# Fitting a nanobody to a surface of helices and strands

How does a binder cover greasy side chains while satisfying the charged groups around them? This site, on a nicotinamide-nucleotide amidohydrolase family protein from an Actinomycetota bacterium, poses that problem: its helices and strands present leucine, valine and phenylalanine among acids, amides and an arginine.

Target sequence: MTEPSVATALIDSLRQSGLKLAVAESLTGGQVAAAIVDVPGASDVFLGGVVAYATAAKTGMLGLSPALLESRGAVDADVAAEMARSCAERFATSCGVSKDRVLGLSSTGVAGPASQDGKPAGTVYVAACLGESIQVLDFHFEGDRNQVREQATQSALGLAVSLLRQL

Starting nanobody: EVQLVESGGGLVQPGGSLRLSCVGSGRISEFFAMGWYRQAPGQEPEFLARIFMYNFAIYADSVKGRFTISRDLAKSTVYLQMDYLKPEDTAVYYCNAQVLEGSRHAWGQGTQVTVSS

Backbone model:
């Protein structure tokens, strides 16, 4: 017997809390959303997600400040925080749900093998936003490109679970 | 405050096995990810394995297939099972945990593993 997946745990916690989920992904390329929808019953809580892979897409799809992105680059703690905040707000508005009831979750980083924005491969930020609360975690993962993306996916989902345990 | 204490190190012959333990104090739910590193004299620390919430684990290529990381939440403990040990595995082994508060890392004091005839 094994523990449930982190995605199953997240969905169960969201359901018990009466909360919805929206995700904004960059380096993970949709893996976070895919892990969520793998769980039967995900539609009870999951509103959807955006893969804002290009830097310009973070402005165009998520409304991030061009000045922030120019000064900090796409791989940055504040960028991760704004991605999470914006996706929660936008999905809440689009789906007719109170923003205070939508958990926003984001990932951005350098999967490698090359560095980006002066940051080495394995540099990852994940963020979660619920209401006025935003939490960001930073990581320096080891491994190849896909292992970095997998760790980022697990870390984003884990942050969401951990945030909900504190409620 | 999170504190980590490693144990289980010692002297073992080549081909042998050891199981390292790392006991964490404080709330285990605050441990986001836990892992093992080692450092031989005169070398930089080497990543070995990391385990995340809900048992997703990754391994460095150098130890994949020989080392297994696991955890017991009830005991606030992470383990490193080391099989088929070689002289090159001789090092001080450190446990690491990343906690939610401030994205901080906690480190243990280390436990010596010596693989020798």
């Amino acid at each position: 017997m094994t523990e449930p997946s982190v995605a199953t745990a997240l969905i169960d916690s969201l359901r018990q809390s009466g909360l919805k989920l929206a995700v904004a992904e960059s380096l993970t390329g949709g893996q976070v959303a895919a892990a969520i929808v793998d769980v039967p019953g995900a539609s009870d809580v999951f509103l959807g997600g955006v893969v804002a892979y290009a830097t310009a897409a973070k402005t165009g799809m998520l409304g991030l400040s061009p000045a922030l992105l120019e000064s900090r680059g796409a791989v940055d703690a504040d960028v991760a925080a704004e991605m999470a905040r914006s996706c929660a707000e936008r999905f809440a508005t689009s789906c007719g749900v109170s923003k205070d009831r939508v958990l926003g979750l984001s990932s951005t980083g350098v999967a490698g093998p090359a560095s980006q924005d002066g940051k080495p491969a394995g540099t990852v930020y994940v963020a979660a936003c619920l209401g006025e609360s935003i939490q960001v975690l930073d990581f320096h993962f080891e491994g190849d490109r896909n292992q970095v993306r997998e760790q980022a996916t697990q870390s984003a989902l884990g942050l969401a679970v951990s945030l909900l345990r504190q409620l | 405050e999170v504190q980590l204490v490693e144990s289980g190190g010692g002297l073992v012959q080549p081909g042998g096995s050891l199981r390292l333990s790392c006991v964490g104090s404080g709330r285990i739910s605050e441990f986001f990810a836990m892992g093992w590193y080692r450092q031989a004299p005169g070398q930089e620390p080497e990543f070995l394995a990391r385990i995340f919430m809900y048992n997703f684990a990754i391994y460095a290529d150098s130890v994949k297939g020989r080392f297994t990381i696991s955890r017991d939440l009830a005991k606030s403990t992470v383990y490193l099972q080391m099989d088929y040990l070689k002289p090159e595995d001789t090092a001080v082994y450190y446990c690491n945990a990343q906690v939610l508060e401030g994205s901080r890392h906690a480190w243990g004091q280390g436990t010596q593993v010596t693989v020798s005839s």

Nothing here has been made or tested; all structures and binding effects are predictions. Numbering runs sequentially along each chain, without an antibody scheme. Replacements are always in the binder, mostly in its binding loops (CDR1 to CDR3), and target residues are marked as such.

## Phe32 to Tyr, Phe52 to Met, Tyr54 to Asn, Tyr59 to Phe

Problem: Is the predicted effect on affinity enhancing, neutral or detrimental?

Solution: Strongly detrimental. Originally, Phe32 in CDR1 covers a hydrophobic patch around target Leu137 and Phe139. In CDR2, Phe52 meets target Phe141, Tyr54 lies against the target's N-terminal segment, and Tyr59 grazes target Gln147. The mutant has no reliable pose, so its contacts cannot be read.

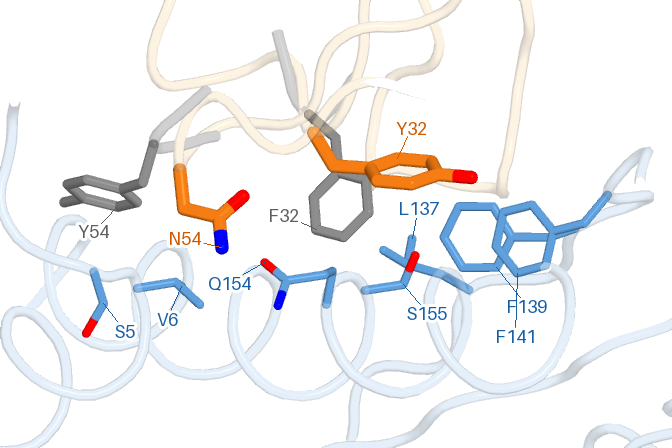
Phe32 to Tyr and Tyr54 to Asn, overlaid on the earlier pose near target Val6, Leu137 and Phe139, with old side chains gray, new ones orange and target residues blue. These views use one predicted model apiece and draw its polar contacts as dashes; the description keeps to bonds found in a majority of the models.

## Phe32 to Met, Ile58 to Glu, Leu100 to Thr

Problem: Does this mutant have better predicted affinity than the best design so far?

Solution: No, poorer. Met32 leaves the hydrophobic patch, and Thr100 in CDR3 only brushes target Leu137, which leucine packed against. Glu58 in CDR2 hydrogen-bonds to target Gln147 but brings negative charge near target Glu150. Lost packing and repulsion may both contribute.

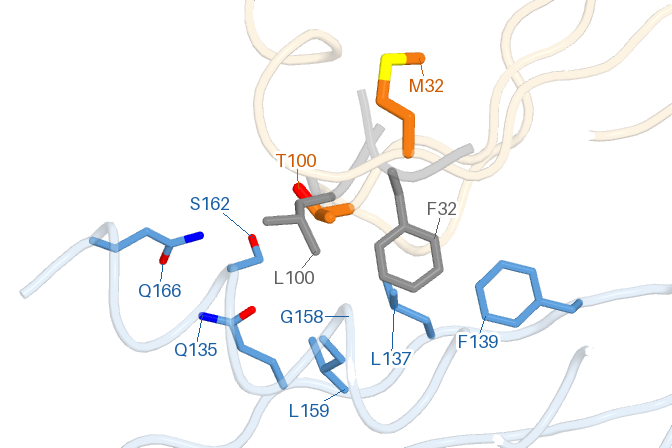
Phe32 to Met and Leu100 to Thr near target Leu137, Phe139 and Ser162.

## Asn55 to Leu, Phe56 to Gly, Ile58 to Ser

Problem: Which is predicted to bind more tightly, this mutant or the best design so far?

Solution: The best design so far, by a wide margin. These CDR2 replacements remove Asn55's hydrogen bond to target Glu3 and shrink the side chains covering target Gln151. That may be why no dependable pose emerges.

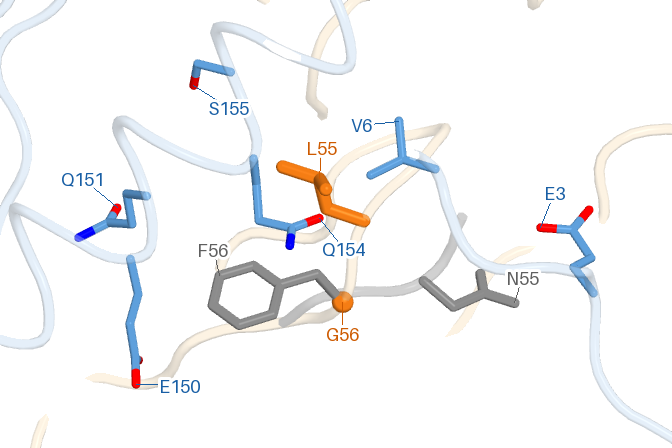
Asn55 to Leu and Phe56 to Gly, overlaid on the earlier pose near target Glu3, Glu150 and Gln154.

## Phe56 to Tyr, Ile58 to Gly, Tyr59 to Phe

Problem: Should these replacements enhance predicted affinity, leave it alone or harm it?

Solution: They harm it greatly. Tyr56 keeps the ring's packing and adds a hydrogen bond to target Glu150, while position 59 still grazes target Gln147. Gly58 loses contact with target Gln151 and may loosen the backbone, a plausible but unisolated cause.

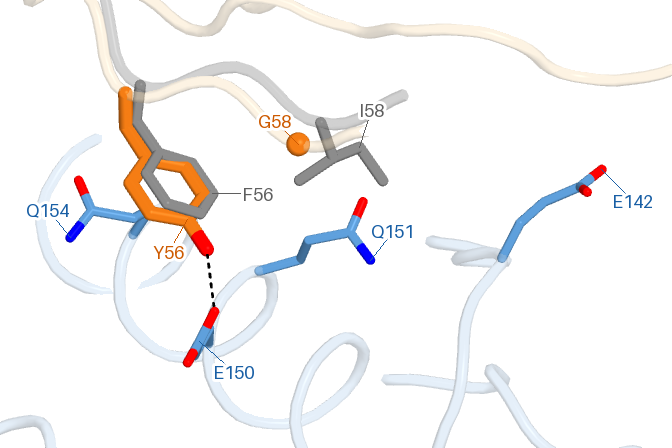
Phe56 to Tyr and Ile58 to Gly near target Glu150, Gln151 and Gln154.

## Tyr54 to Leu

Problem: Does leucine here improve predicted affinity over the best design so far?

Solution: No, it is much poorer. Tyr54 packs along target Glu3 to Val6, touches target Ala9 and Val161, and hydrogen-bonds to target Arg165. Leucine has neither the broad ring nor the hydroxyl, and the mutant cannot be placed with confidence. Tyrosine appears to be an anchor.

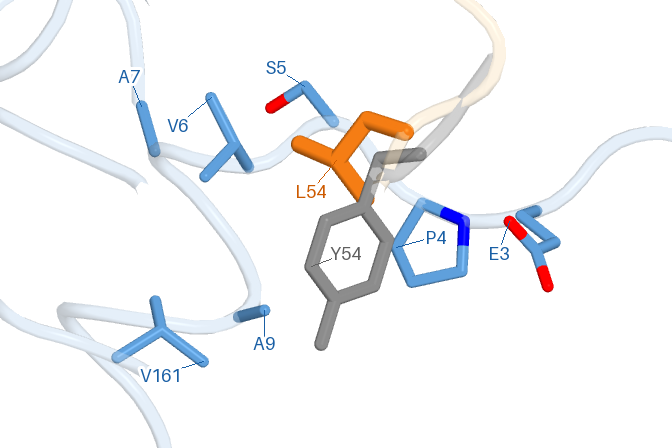
Tyr54 to Leu, overlaid on the earlier pose near target Pro4, Val6 and Val161.

## Phe32 to Ala, Phe52 to Trp, Ile58 to Met

Problem: Is tighter binding expected from this mutant or the best design so far?

Solution: The best design so far. Trp52 adds packing on target Gln154 and a hydrogen bond to target Ser155, and Met58 reaches target Glu142 and Gln147. Little Ala32, however, hardly reaches the hydrophobic patch, which may outweigh those gains.

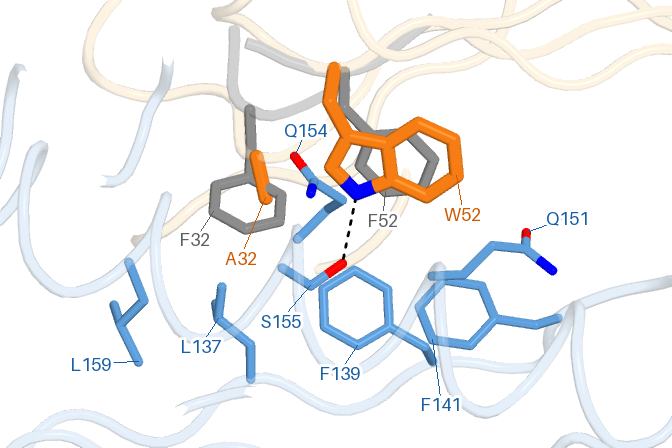
Phe52 to Trp and Phe32 to Ala near target Phe139, Phe141 and Ser155.

## Phe32 to Tyr, Tyr54 to Phe, Phe56 to Thr, Leu100 to Ile

Problem: Classify the predicted effect on affinity: enhancing, neutral or detrimental?

Solution: Strongly detrimental. Phe54 lacks the hydroxyl for target Arg165, and Thr56 lacks the ring that lay against target Gln154. With an uncertain pose and two further replacements, the cause stays open.

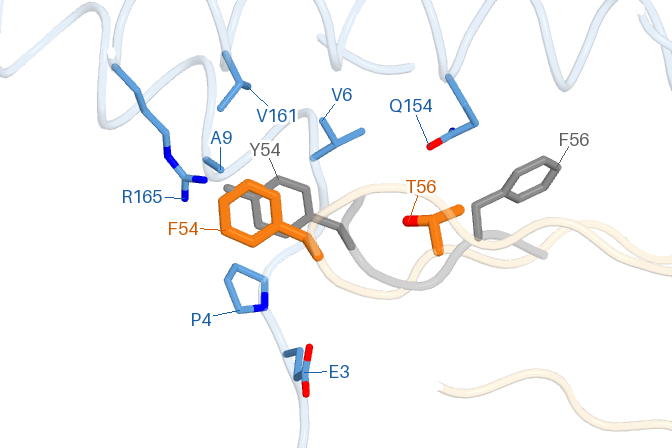
Tyr54 to Phe and Phe56 to Thr near target Val6, Gln154 and Arg165.

## Phe32 to Pro, Phe52 to Ser, Tyr54 to Ile, Phe56 to Tyr

Problem: Is predicted affinity better than in the best design so far?

Solution: No, far poorer. Rings disappear from positions 32, 52 and 54, which faced target Phe139, Phe141 and Val6 respectively. Too little packing surface may remain, though the model offers no trustworthy pose to check.

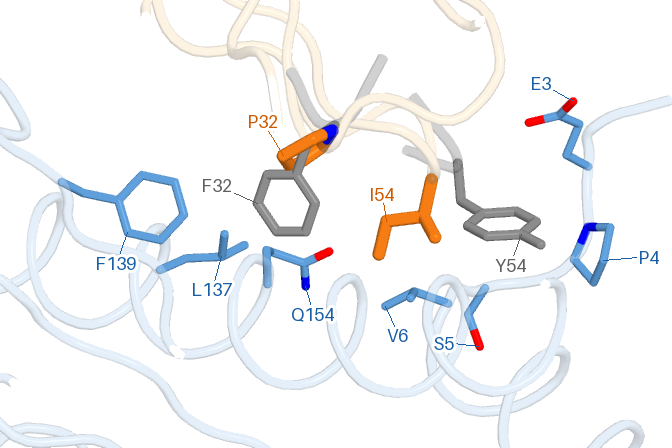
Tyr54 to Ile and Phe32 to Pro, overlaid on the earlier pose near target Val6, Leu137 and Phe139.

## Ala33 to Ile

Problem: Which is predicted to bind more tightly, this mutant or the best design so far?

Solution: The mutant, by a wide margin. Ala33 in CDR1 makes no lasting contact, whereas isoleucine packs against target Phe139 and Phe141. Binder Arg50 also settles against target Phe141, although Tyr54 loses target Glu3. The larger, branched side chain probably fills a hydrophobic gap. Ile33 is carried forward.

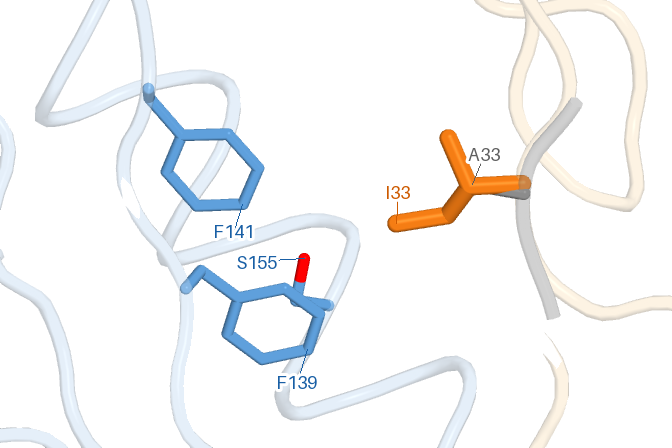
Ala33 to Ile near target Phe139, Phe141 and Ser155.

## Gly102 to Ser

Problem: Is serine here predicted to be enhancing, neutral or detrimental?

Solution: About neutral. Gly102 in CDR3 has no stable contact, and serine only skims target Leu137. Binder Phe32 leaves target Leu137, Phe139 and Ser155, while Phe31 gains target Val161, Ser162 and Arg165, perhaps an even trade. The replacement is not kept.

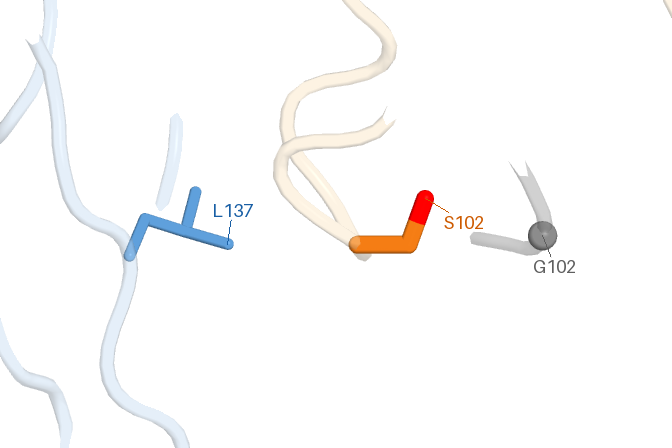
Gly102 to Ser near target Leu137, with the old binder overlaid on the new pose.

## Phe32 to Gln, Ile33 to Leu, Arg50 to Asn, Tyr54 to Ile

Problem: Does this mutant surpass the best design so far in predicted affinity?

Solution: No, it falls far short. The pose shifts: Gln32 leaves the hydrophobic patch, Leu33 trades target Phe141 for Leu137, and Ile54 leaves the N-terminal segment. Asn50 in CDR2 cannot keep arginine's salt bridge to target Glu142. Several supports go together, so none can be singled out.

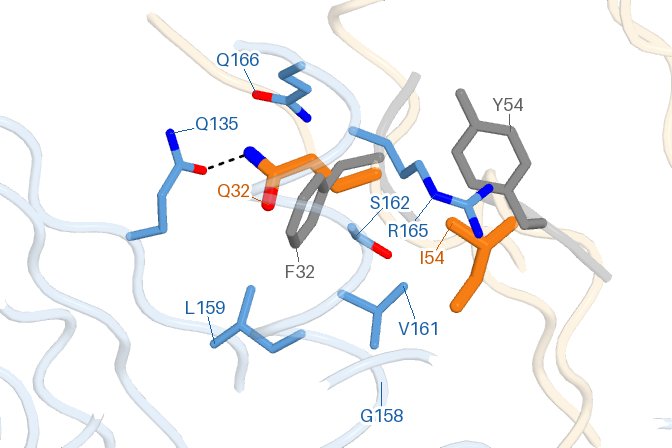
Tyr54 to Ile and Phe32 to Gln near target Gln135, Val161 and Arg165, with the old binder overlaid on the new pose.

## Tyr54 to Leu, with Ile33 present

Problem: Which should bind more tightly in the model, this mutant or the best design so far?

Solution: The best design so far. Leu54 touches only target Val6, giving up tyrosine's wider packing and its hydrogen bond to target Arg165. The penalty is milder than before, possibly because Ile33 steadies the interface.

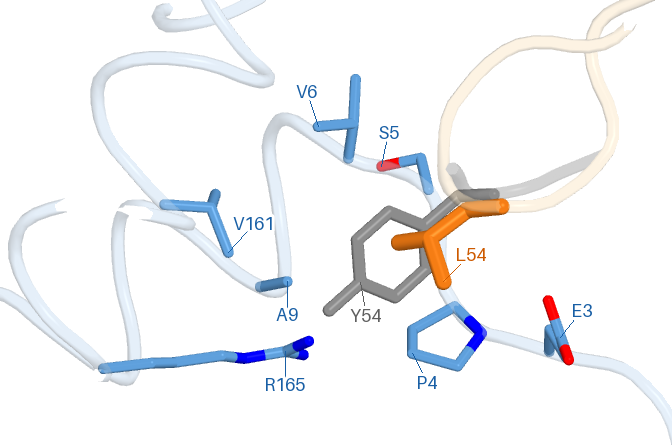
Tyr54 to Leu near target Val6, Ala9 and Arg165.

## Val99 to Asp, Glu101 to Arg, Gly102 to Ser

Problem: Are these CDR3 replacements predicted to enhance affinity, harm it or do neither?

Solution: They enhance it. None of the old residues holds a steady contact, and neither does Asp99. Arg101 packs against target Gln166, and its backbone hydrogen-bonds to target Gln135. Ser102 touches only lightly. Phe31 again engages as Phe32 withdraws, and binder Glu30 forms a salt bridge with target Arg165. Since Ser102 alone is neutral, the gain probably needs one or both of the other replacements. All three are kept.

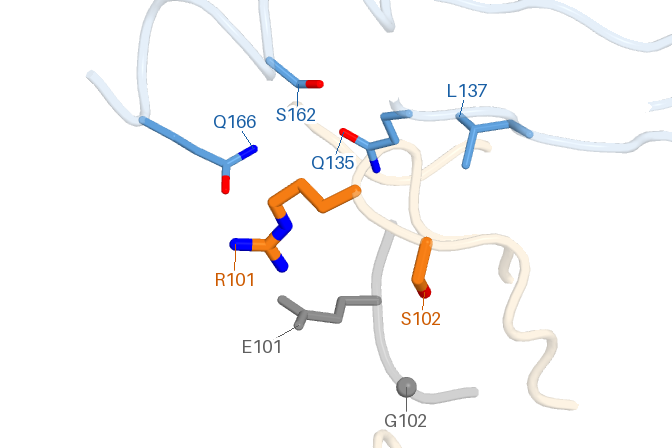
Glu101 to Arg and Gly102 to Ser near target Gln135, Leu137 and Gln166, with the old binder overlaid on the new pose.

## Arg50 to Tyr, Gln98 to Val, Ser103 to Lys

Problem: Is better affinity predicted than for the best design so far?

Solution: No, much poorer. Tyr50 packs against target Gln151 but loses target Phe141 and the salt bridge to target Glu142. In CDR3, Val98 and Lys103 forfeit hydrogen bonds to target Asp138. The packing that remains seems a poor substitute for these polar partnerships.

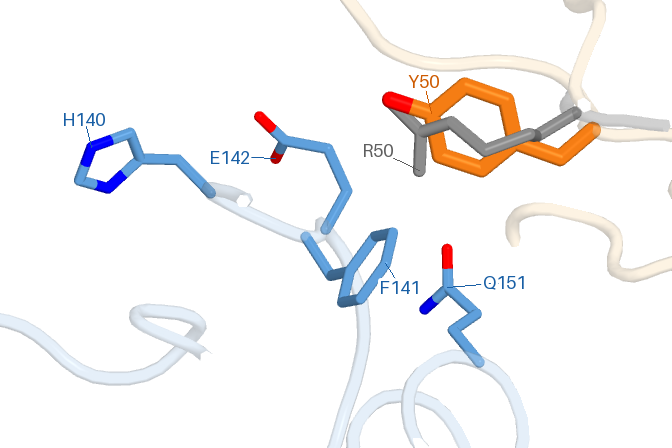
Arg50 to Tyr near target Phe141, Glu142 and Gln151.

## Glu30 to Asp, Phe32 to Tyr, Ala57 to Thr, His105 to Gln

Problem: Which has the tighter predicted binding, this mutant or the best design so far?

Solution: The mutant. Asp30 in CDR1 exchanges the salt bridge with target Arg165 for a backbone hydrogen bond, and Phe31 gains target Gln166. Positions 32, 57 and 105 have no steady contact before or after, and Gln98 loses its hydrogen bond to target Asp138. The contacts do not explain the gain. All four replacements are kept.

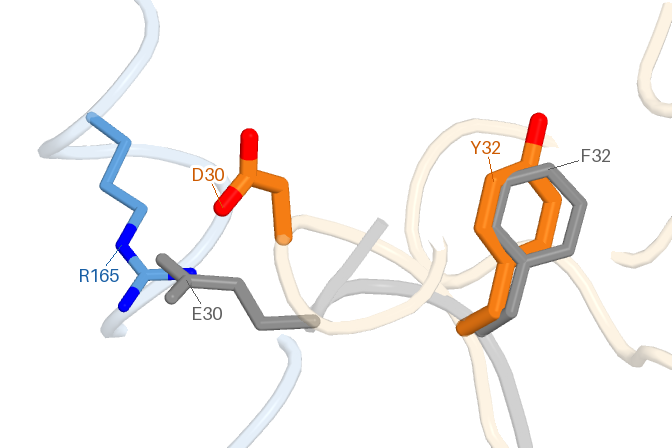
Glu30 to Asp and Phe32 to Tyr near target Arg165.

## What this target wants

The best design overall carries Asp30, Tyr32, Ile33, Thr57, Asp99, Arg101, Ser102 and Gln105. It has a confidently modelled interface and is predicted to bind far better than the starting nanobody.

Its sequence: EVQLVESGGGLVQPGGSLRLSCVGSGRISDFYIMGWYRQAPGQEPEFLARIFMYNFTIYADSVKGRFTISRDLAKSTVYLQMDYLKPEDTAVYYCNAQDLRSSRQAWGQGTQVTVSS

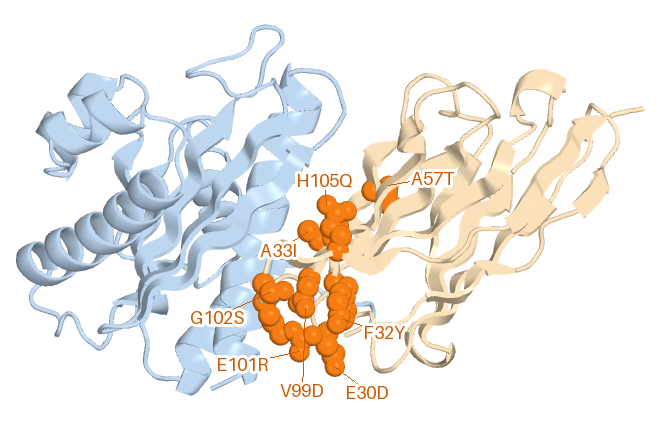
The whole final complex, with the target pale blue, the binder pale orange and side chains that differ from the start as orange spheres.

The predictions most clearly favor isoleucine at binder position 33, against target Phe139, and tyrosine at 54, bridging the target's N-terminal segment and Arg165. Both are supported by single replacements.

Less directly, they favor aromatic rings at 52 and 56 and a hydrophobic side chain at 58 along the target helix bearing Gln151. The preferred polar partners are Arg50 for target Glu142, Asn55 for target Glu3, Ser103 for target Asp138, and Arg101 beside target Gln135 and Gln166. Position 32 depends on context: phenylalanine packs extensively at first, but tyrosine is accommodated once that position has withdrawn and Phe31 meets the target.

The predictions argue against giving up Tyr54, stripping bulk from CDR2, removing the charge at 50 or placing an acid near target Glu150, although only the first is examined in isolation.